Editing a minibinder against adenine phosphoribosyltransferase

The target is adenine phosphoribosyltransferase from Pelotomaculum thermopropionicum.

Target sequence: MDLKKKIREVPDFPREGINYKDISTLLLDGEAYRQAVQELARQCRYKAADLIVCPKLRGLVIGAPLSYILGTGLAVLQRPVRLPGDALSWQGMALGEDSFYLSREAVKPEMKVLVADELLATGGTAFTAIKMIEELGGEVVGTVFLIELTGLGGRAKLNDYDTISLVQYNF

Starting binder: PEEVYNKAMKAVDKYFKTGDSEIFLKEMKKIAKEYNSPKSIQVLIEVGTHAEDDDLFDRLMKELQ

Modelled complex:
């Protein structure tokens, strides 16, 4: 199946020069969505990961089904929750930046971890996840993405790690 | 693009600390005005998904027009 045909491209949105990639059409097609996740699993199964770490929310549309297929644990990279009367309900540590939070219990020393996300653009989010995982003693065995925008340098930022992307666009 | 990413992530961080969507949109629009290339706008779109709020994302896309 040609997965690019299942990803809607919206030209000049939100402005001229941007060819927006809308995955809602892929997600609505259960066969296409299943095949996308199965192909990612096929490409990274040999890494024998123990855990998938993915950002909330869009990363979950890839990370959760991939975790299920591969039989791994799943941990979510997210923001601190702002709750009335309980400003901090998370038991993790914010590593490196205030932007992300990962439970300290999610990653044990010597765990093999895959970082998964919908989109690889700048690589900033994945790079931060990698540093947090390594700080906790985990081994990042690869990064996996549905879409890569090759013109934004993310693969180069992650050049010390195996990077798998299913569909590539120049920009 | 790393400079744009870092500036935009600071706006997301502030939004999560304050809950103030109007300041978030104002800051992202300011970044888009200062860094107006298509690649820079694509970085703002990438970062906008981290606000974890579809309505706010839609409003951001309107501001980036």
């Amino acid at each position: 199946m040609d997965l690019k045909k299942k990803i809607r491209e919206v030209p000049d949105f939100p402005r001229e020069g941007i060819n927006y990639k809308d995955i809602s059409t892929l997600l609505l097609d259960g066969e296409a969505y299943r095949q996308a996740v199965q192909e990612l699993a096929r490409q990274c199964r040999y890494k024998a990961a123990d855990l998938i770490v993915c950002p909330k929310l869009r990363g979950l549309v890839i990370g959760a089904p991939l975790s299920y297929i591969l039989g791994t644990g799943l941990a979510v990279l997210q923001r601190p929750v702002r709750l009335p009367g309980d400003a901090l309900s998370w038991q993790g540590m914010a590593l490196g930046e205030d932007s992300f939070y990962l439970s300290r219990e999610a990653v044990k020393p010597e765990m093999k971890v895959l970082v998964a996300d919908e989109l690889l653009a700048t690589g900033g989010t994945a790079f931060t996840a990698i540093k947090m995982i390594e700080e906790l003693g985990g081994e990042v065995v690869g990064t996996v993405f549905l879409i890569e925008l090759t013109g934004l340098g993310g693969r180069a930022k992650l050049n010390d790690y195996d990077t798998i992307s299913l569909v590539q666009y120049n920009f | 693009p790393e400079e744009v990413y870092n500036k935009a992530m600071k706006a997301v961080d502030k939004y999560f600390k304050t809950g103030d969507s109007e300041i978030f949109l104002k800051e992202m629009k300011k970044i888009a005005k200062e860094y107006n290339s298509p690649k820079s706008i694509q970085v703002l779109i990438e970062v906008g998904t981290h606000a974890e709020d579809d309505d706010l994302f839609d409003r951001l896309m309107k501001e980036l027009q």

Every structure and every effect on binding described here comes from computation, not from experiment.

1. The edits are F16→H, A51→T and D54→E. F16, in helix 1, rests against target R79 and R82; A51 (helix 3) and D54 (helix 4) have no lasting target contact. With these edits, predicted binding improves. H16 keeps R79, T51 stays unengaged, and E54 forms a salt bridge with target R58. Glutamate's longer reach may explain the gain, though it is not tested alone. This candidate becomes the current lead.

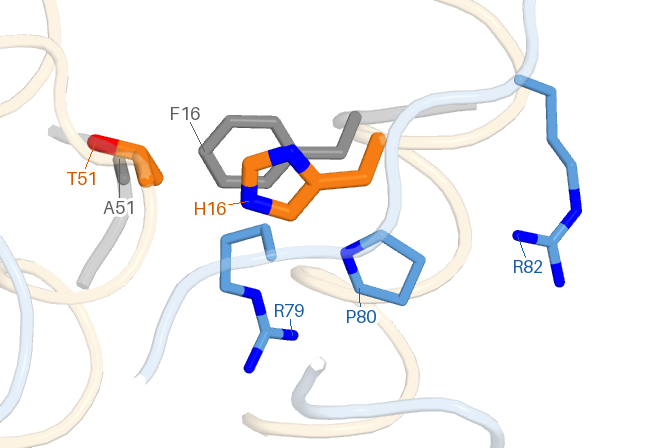
F16→H and A51→T near target R79, P80 and R82, with old side chains gray, new ones orange and target residues blue. Only one of the repeated predictions is pictured each time, with dashes for its possible hydrogen bonds; the text goes by what most predictions agree on, which may be fewer bonds.

2. Y5→W comes with E52→Y. Y5, in helix 1, touches target T122 and G124 and hydrogen-bonds to the T125 backbone; loop residue E52 meets target K56, Q78 and R79. The candidate is predicted to bind about as strongly as the current lead, which stays. W5 loses the hydrogen bond, as does binder D13 with target S99, while Y52 adds target L57. Extra aromatic packing may offset the polar losses.

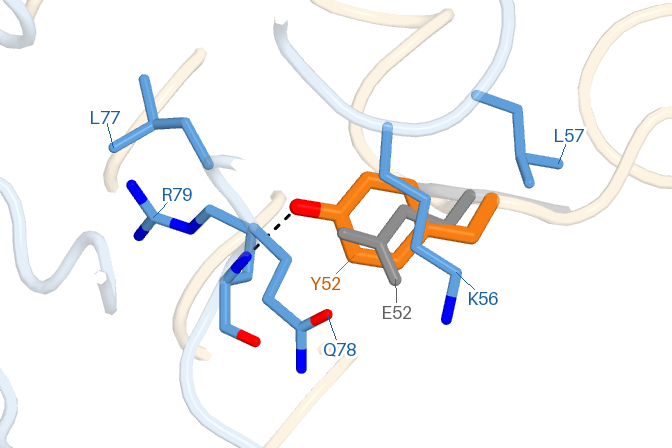
E52→Y among target K56, L57, Q78 and R79.

3. The edits are D13→S and K39→D. D13 (helix 1) touches target E97 and hydrogen-bonds to S99; K39 (helix 3) lies along target L152 and F171 and bonds to the G151 backbone. The pair leaves modelled binding essentially unchanged and is not kept. S13 only grazes the target, and D39 retains just L152, suggesting that neither hydrogen bond is essential.

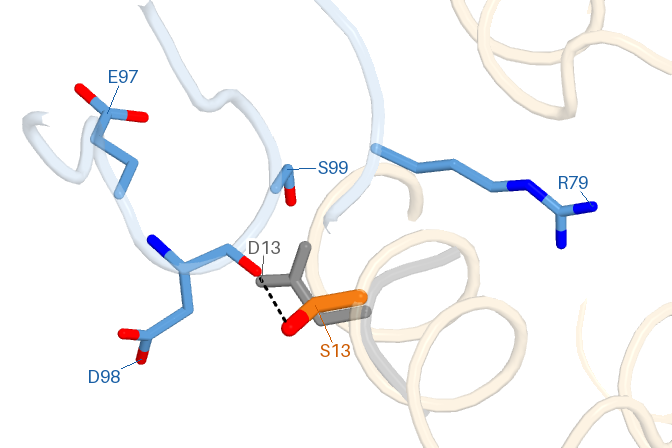
D13→S beside target E97, D98 and S99.

4. K39→V and V43→F both alter helix 3, where K39 reaches target G151, L152 and F171, and V43 sits against target T122. Once they are introduced, the design becomes a weaker predicted binder. V39 keeps only L152, F43 touches T122 and L152, and binder Y5 loses its bond to target T125. Since shortening K39 is tolerated in candidate 3, the bulky phenylalanine is the likelier cause.

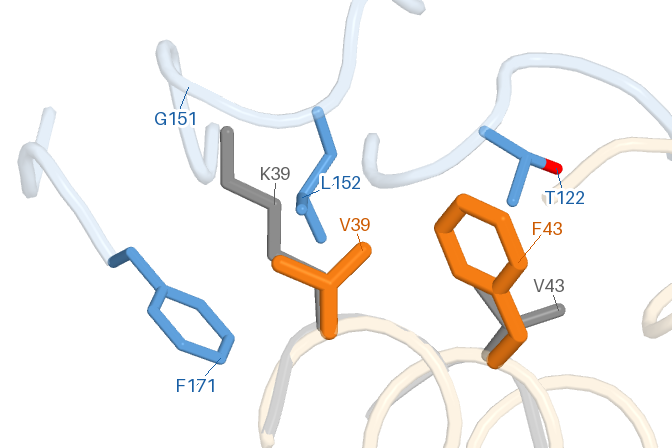
K39→V and V43→F with target T122, G151, L152 and F171.

5. K10→E changes a helix 1 residue that brushes target E97, and I41→E a helix 3 residue lying against target R15 and I18. The prediction: likely a poorer binder than the current lead. E41 gains a salt bridge with R15, but binder L64 loses its backbone bond to that arginine, and E10 has no steady partner. A carboxylate may sit badly against nonpolar I18; binder D13 also ends up near the like charge of target D98.

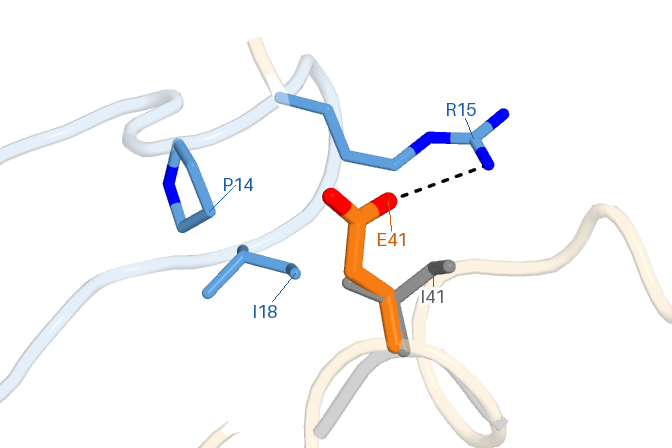
I41→E beside target P14, R15 and I18.

6. The edits are N36→P, in a loop that skims target R15, and T49→V, where helix 3 leans on target R58. Here computed binding improves. Both positions keep the same partners, so the contacts do not explain the gain. Proline may stiffen the loop, and valine may better suit the hydrocarbon stretch of the arginine. Both edits join the current lead.

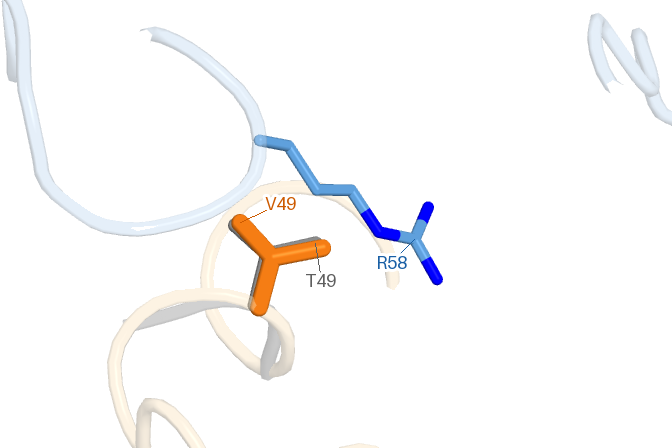
T49→V next to target R58.

7. This candidate combines Y5→R, P38→V and L64→W. Y5 meets target G124 and the T125 backbone, P38 (helix 3) touches target G17, and L64 (helix 4) contacts target P14 and R15. The candidate is expected to bind far less strongly than the current lead. Yet R5 gains a salt bridge with target D98 and hydrogen bonds to T122 and T125, V38 adds target F171, and W64 keeps its partners. Binder Q42 loses target L149, but the contacts hardly account for so large a drop.

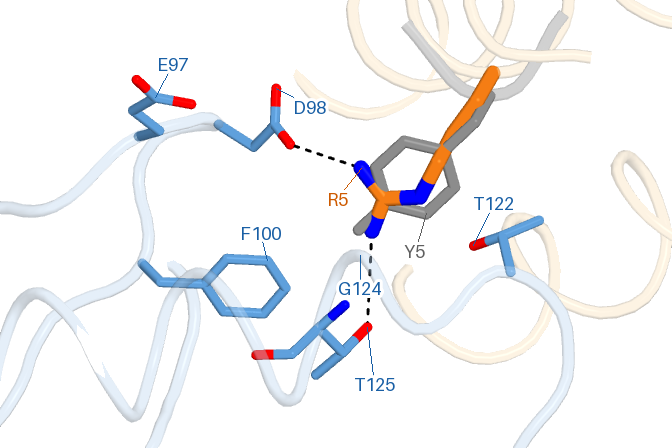
Y5→R among target D98, T122, G124 and T125.

8. V43→L is paired with Q65→N. V43 touches target T122, and the C-terminal Q65 rests on target P14. The pair greatly weakens predicted binding. L43 still meets T122, N65 only skims P14 and R15, and the binder loses the contacts from Y5 to the target T125 backbone and from I45 to target I18. As in candidate 4, a larger residue at 43 may displace its neighbors.

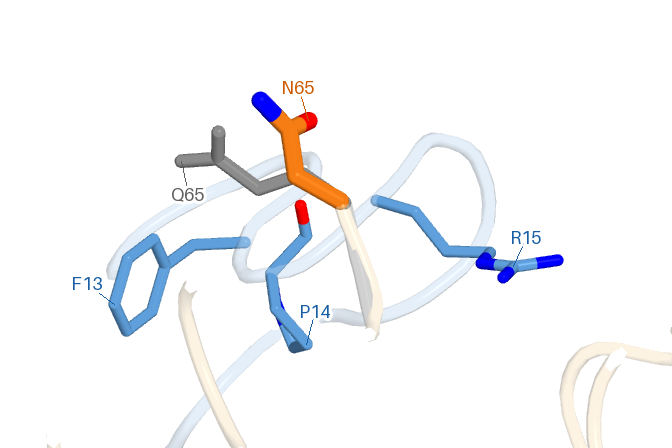
Q65→N near target F13, P14 and R15.

9. Y5→R now comes with Q65→D, replacing the tyrosine at target G124 and T125 and the glutamine at target P14. With both in place, the design becomes a weaker binder in the model. R5 again engages target D98, T122 and T125, while D65 makes only glancing contact. Stripping water from arginine may cost more than its new bonds return, though the looser C-terminus could also be responsible.

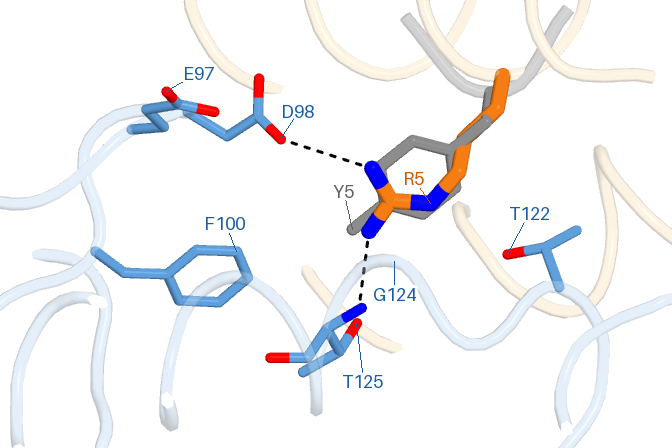
Y5→R with target D98, F100, T122 and T125.

10. The edits are E2→P, H50→V and L64→A. E2 (helix 1) grazes target K157, H50 (helix 3) touches target F100 and hydrogen-bonds to T125, and L64 contacts target P14 and R15. The computed verdict: likely a poorer binder than the current lead. P2 has no stable contact, A64 keeps its partners, and V50 retains only F100. Binder Y5 also loses its T125 bond, so leaving that threonine unpaired is a plausible cause.

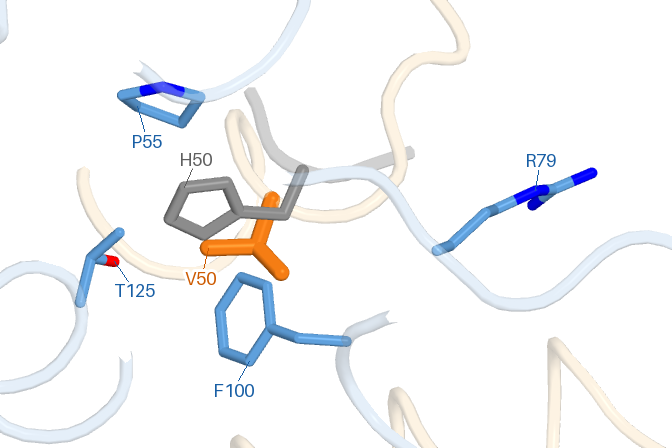
H50→V beside target F100 and T125.

11. I41→F accompanies E52→R. I41 lies against target R15 and I18; E52 touches target K56 and holds R79 by a salt bridge and a bond to its backbone. Predicted binding suffers badly. F41 keeps the same neighbors, but R52 loses both polar links. Placing a positive charge beside K56 and R79 probably hurts, although the ring at 41 may contribute.

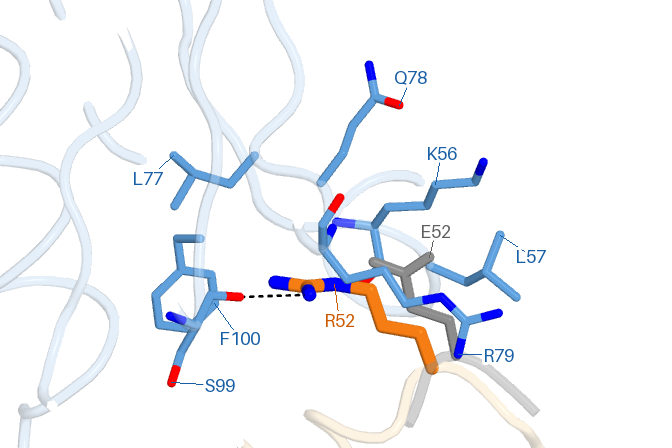
E52→R among target K56, L57, Q78 and R79.

12. I45→R replaces a helix 3 residue nestled against target P14 and I18, while E54→D shortens the salt-bridge partner of target R58. The candidate is predicted to bind far less strongly than the current lead. It cannot be placed reliably on the target, so its contacts are unknown. A long, charged side chain plausibly clashes with the nonpolar patch, and aspartate may fall short of R58.

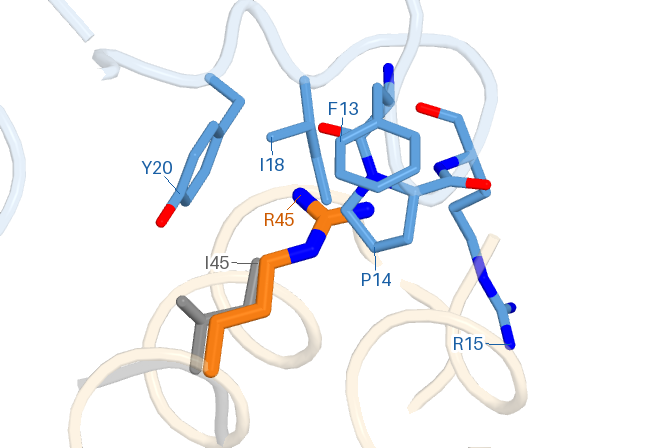
I45→R, overlaid on the current lead's pose, with target F13, P14, I18 and Y20.

13. E52→Y is combined with M61→Q. E52 engages target K56 and R79, and M61 (helix 4) fits against target F13, P14 and Y20. The pair weakens modelled binding. Y52 gives up the salt bridge but adds target Q78 and V81; Q61 keeps only F13. Since Y52 appears without net cost in candidate 2, lost hydrophobic packing at 61 is the likelier explanation.

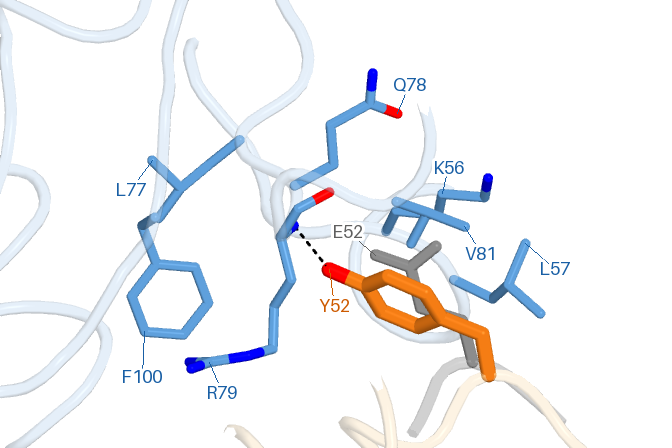
E52→Y with target K56, Q78, R79 and V81.

14. E54→W and M61→L both fall in helix 4, where E54 pairs with target R58 and M61 covers target F13, P14 and Y20. Once they are made, the design is expected to be a weaker binder. W54 merely brushes target L57 and R58, and L61 loses P14. Either the missing salt bridge or leucine's shorter, branched shape could be responsible.

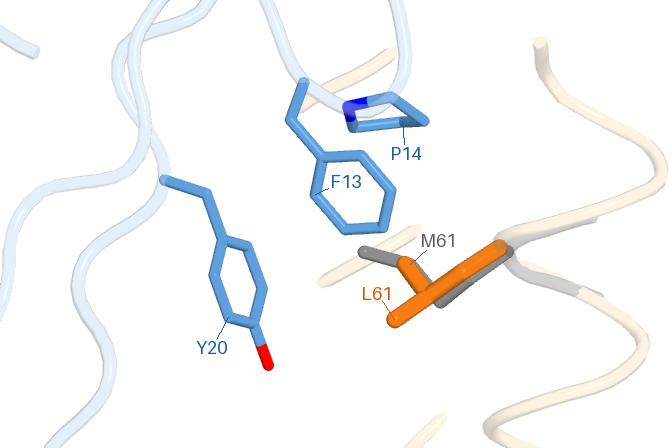
M61→L beside target F13, P14 and Y20.

15. The edits are P1→L and Y5→W. The N-terminal P1 has no lasting contact; Y5 touches target G124 and bonds to the T125 backbone. The prediction: likely a better binder than the current lead. L1 reaches target L152, W5 covers target T122 and G124, and the binder's T51 backbone bonds to target R79. Added nonpolar packing may outweigh the lost tyrosine bond, though neither edit is isolated. Both are carried forward.

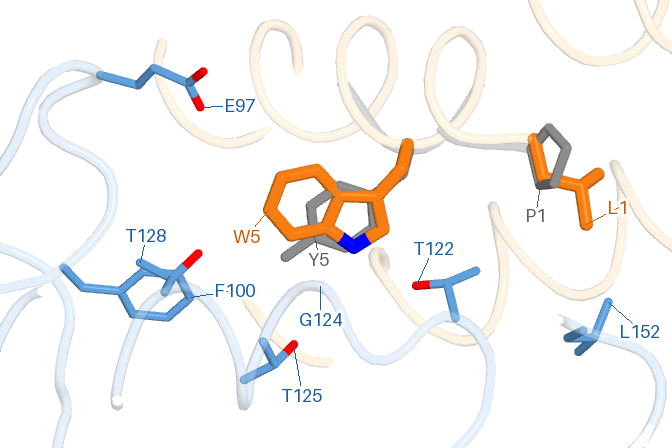
Y5→W and P1→L with target T122, G124, T125 and L152.

16. E46→L comes with Q65→Y. E46 (helix 3) sits against target A121 and hydrogen-bonds to both the backbone and side chain of T122; Q65 rests on target P14. Computed binding suffers severely, and no dependable bound arrangement emerges. Leucine cannot accept hydrogen bonds, so an anchor is probably lost, although the tyrosine may share the blame.

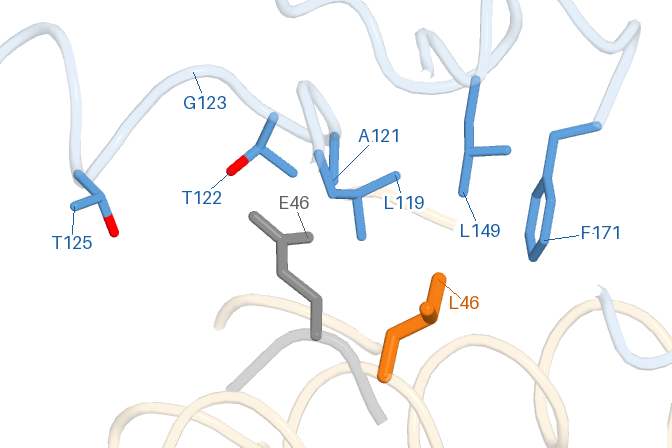
E46→L among target L119, A121, T122 and G123.

17. I45→K and E46→L change adjacent helix 3 residues, the first facing target P14 and I18, the second target A121 and T122. The candidate is predicted to bind far less strongly than the current lead, and its placement is too uncertain to show contacts. The likely trouble is a double mismatch: charge against a nonpolar patch, and hydrocarbon against hydrogen-bond donors.

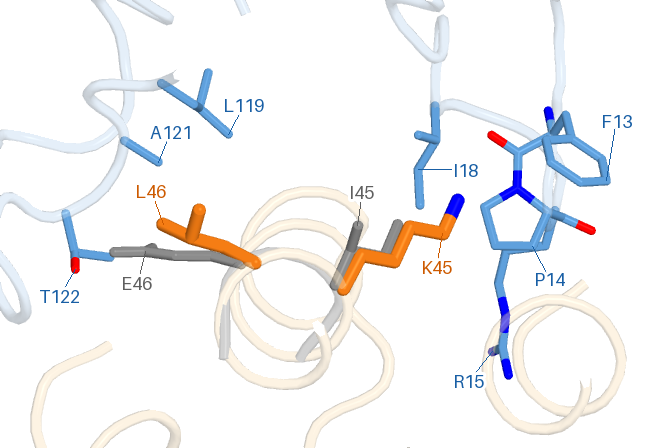
E46→L and I45→K, overlaid on the current lead's pose, with target P14, I18, A121 and T122.

Candidate 15 is the best design overall, predicted to bind far better than the start. It carries P1→L, Y5→W, F16→H, N36→P, T49→V, A51→T and D54→E.

Final binder: LEEVWNKAMKAVDKYHKTGDSEIFLKEMKKIAKEYPSPKSIQVLIEVGVHTEDEDLFDRLMKELQ

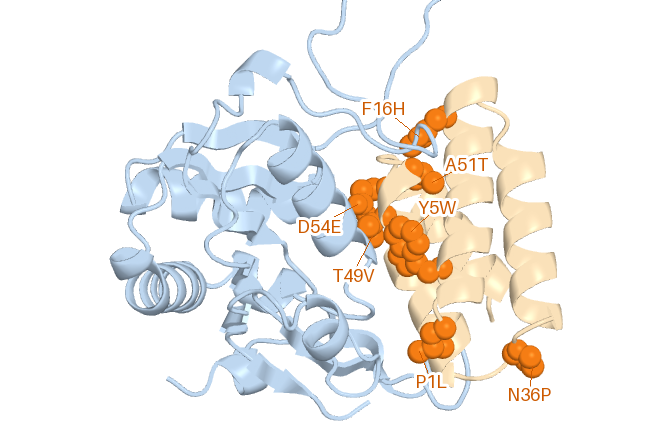
The final complex, with the target pale blue, the binder pale orange and side chains that differ from the start as orange spheres.

The predictions favor an interface built around helix 3, though grouped edits make each position's role an inference. Nonpolar I41, I45 and M61 cover the target patch of F13, P14, I18 and Y20, with Q65 resting on P14. E46 and H50 supply hydrogen bonds to target T122 and T125, and acidic E52 and E54 face the target's basic K56, R79 and R58. Leucine at binder position 1 with tryptophan at 5 is favored, as is proline at 36 with valine at 49, while 13 and 39 appear tolerant.

The predictions disfavor designs with charge at binder positions 41 or 45, residues larger than valine at 43, leucine at 46, valine at 50, arginine at 5 or 52, or replacements for E54 and M61. A new salt bridge is not enough in itself: the favored designs add contacts while keeping the nonpolar patch covered and the central hydrogen bonds intact.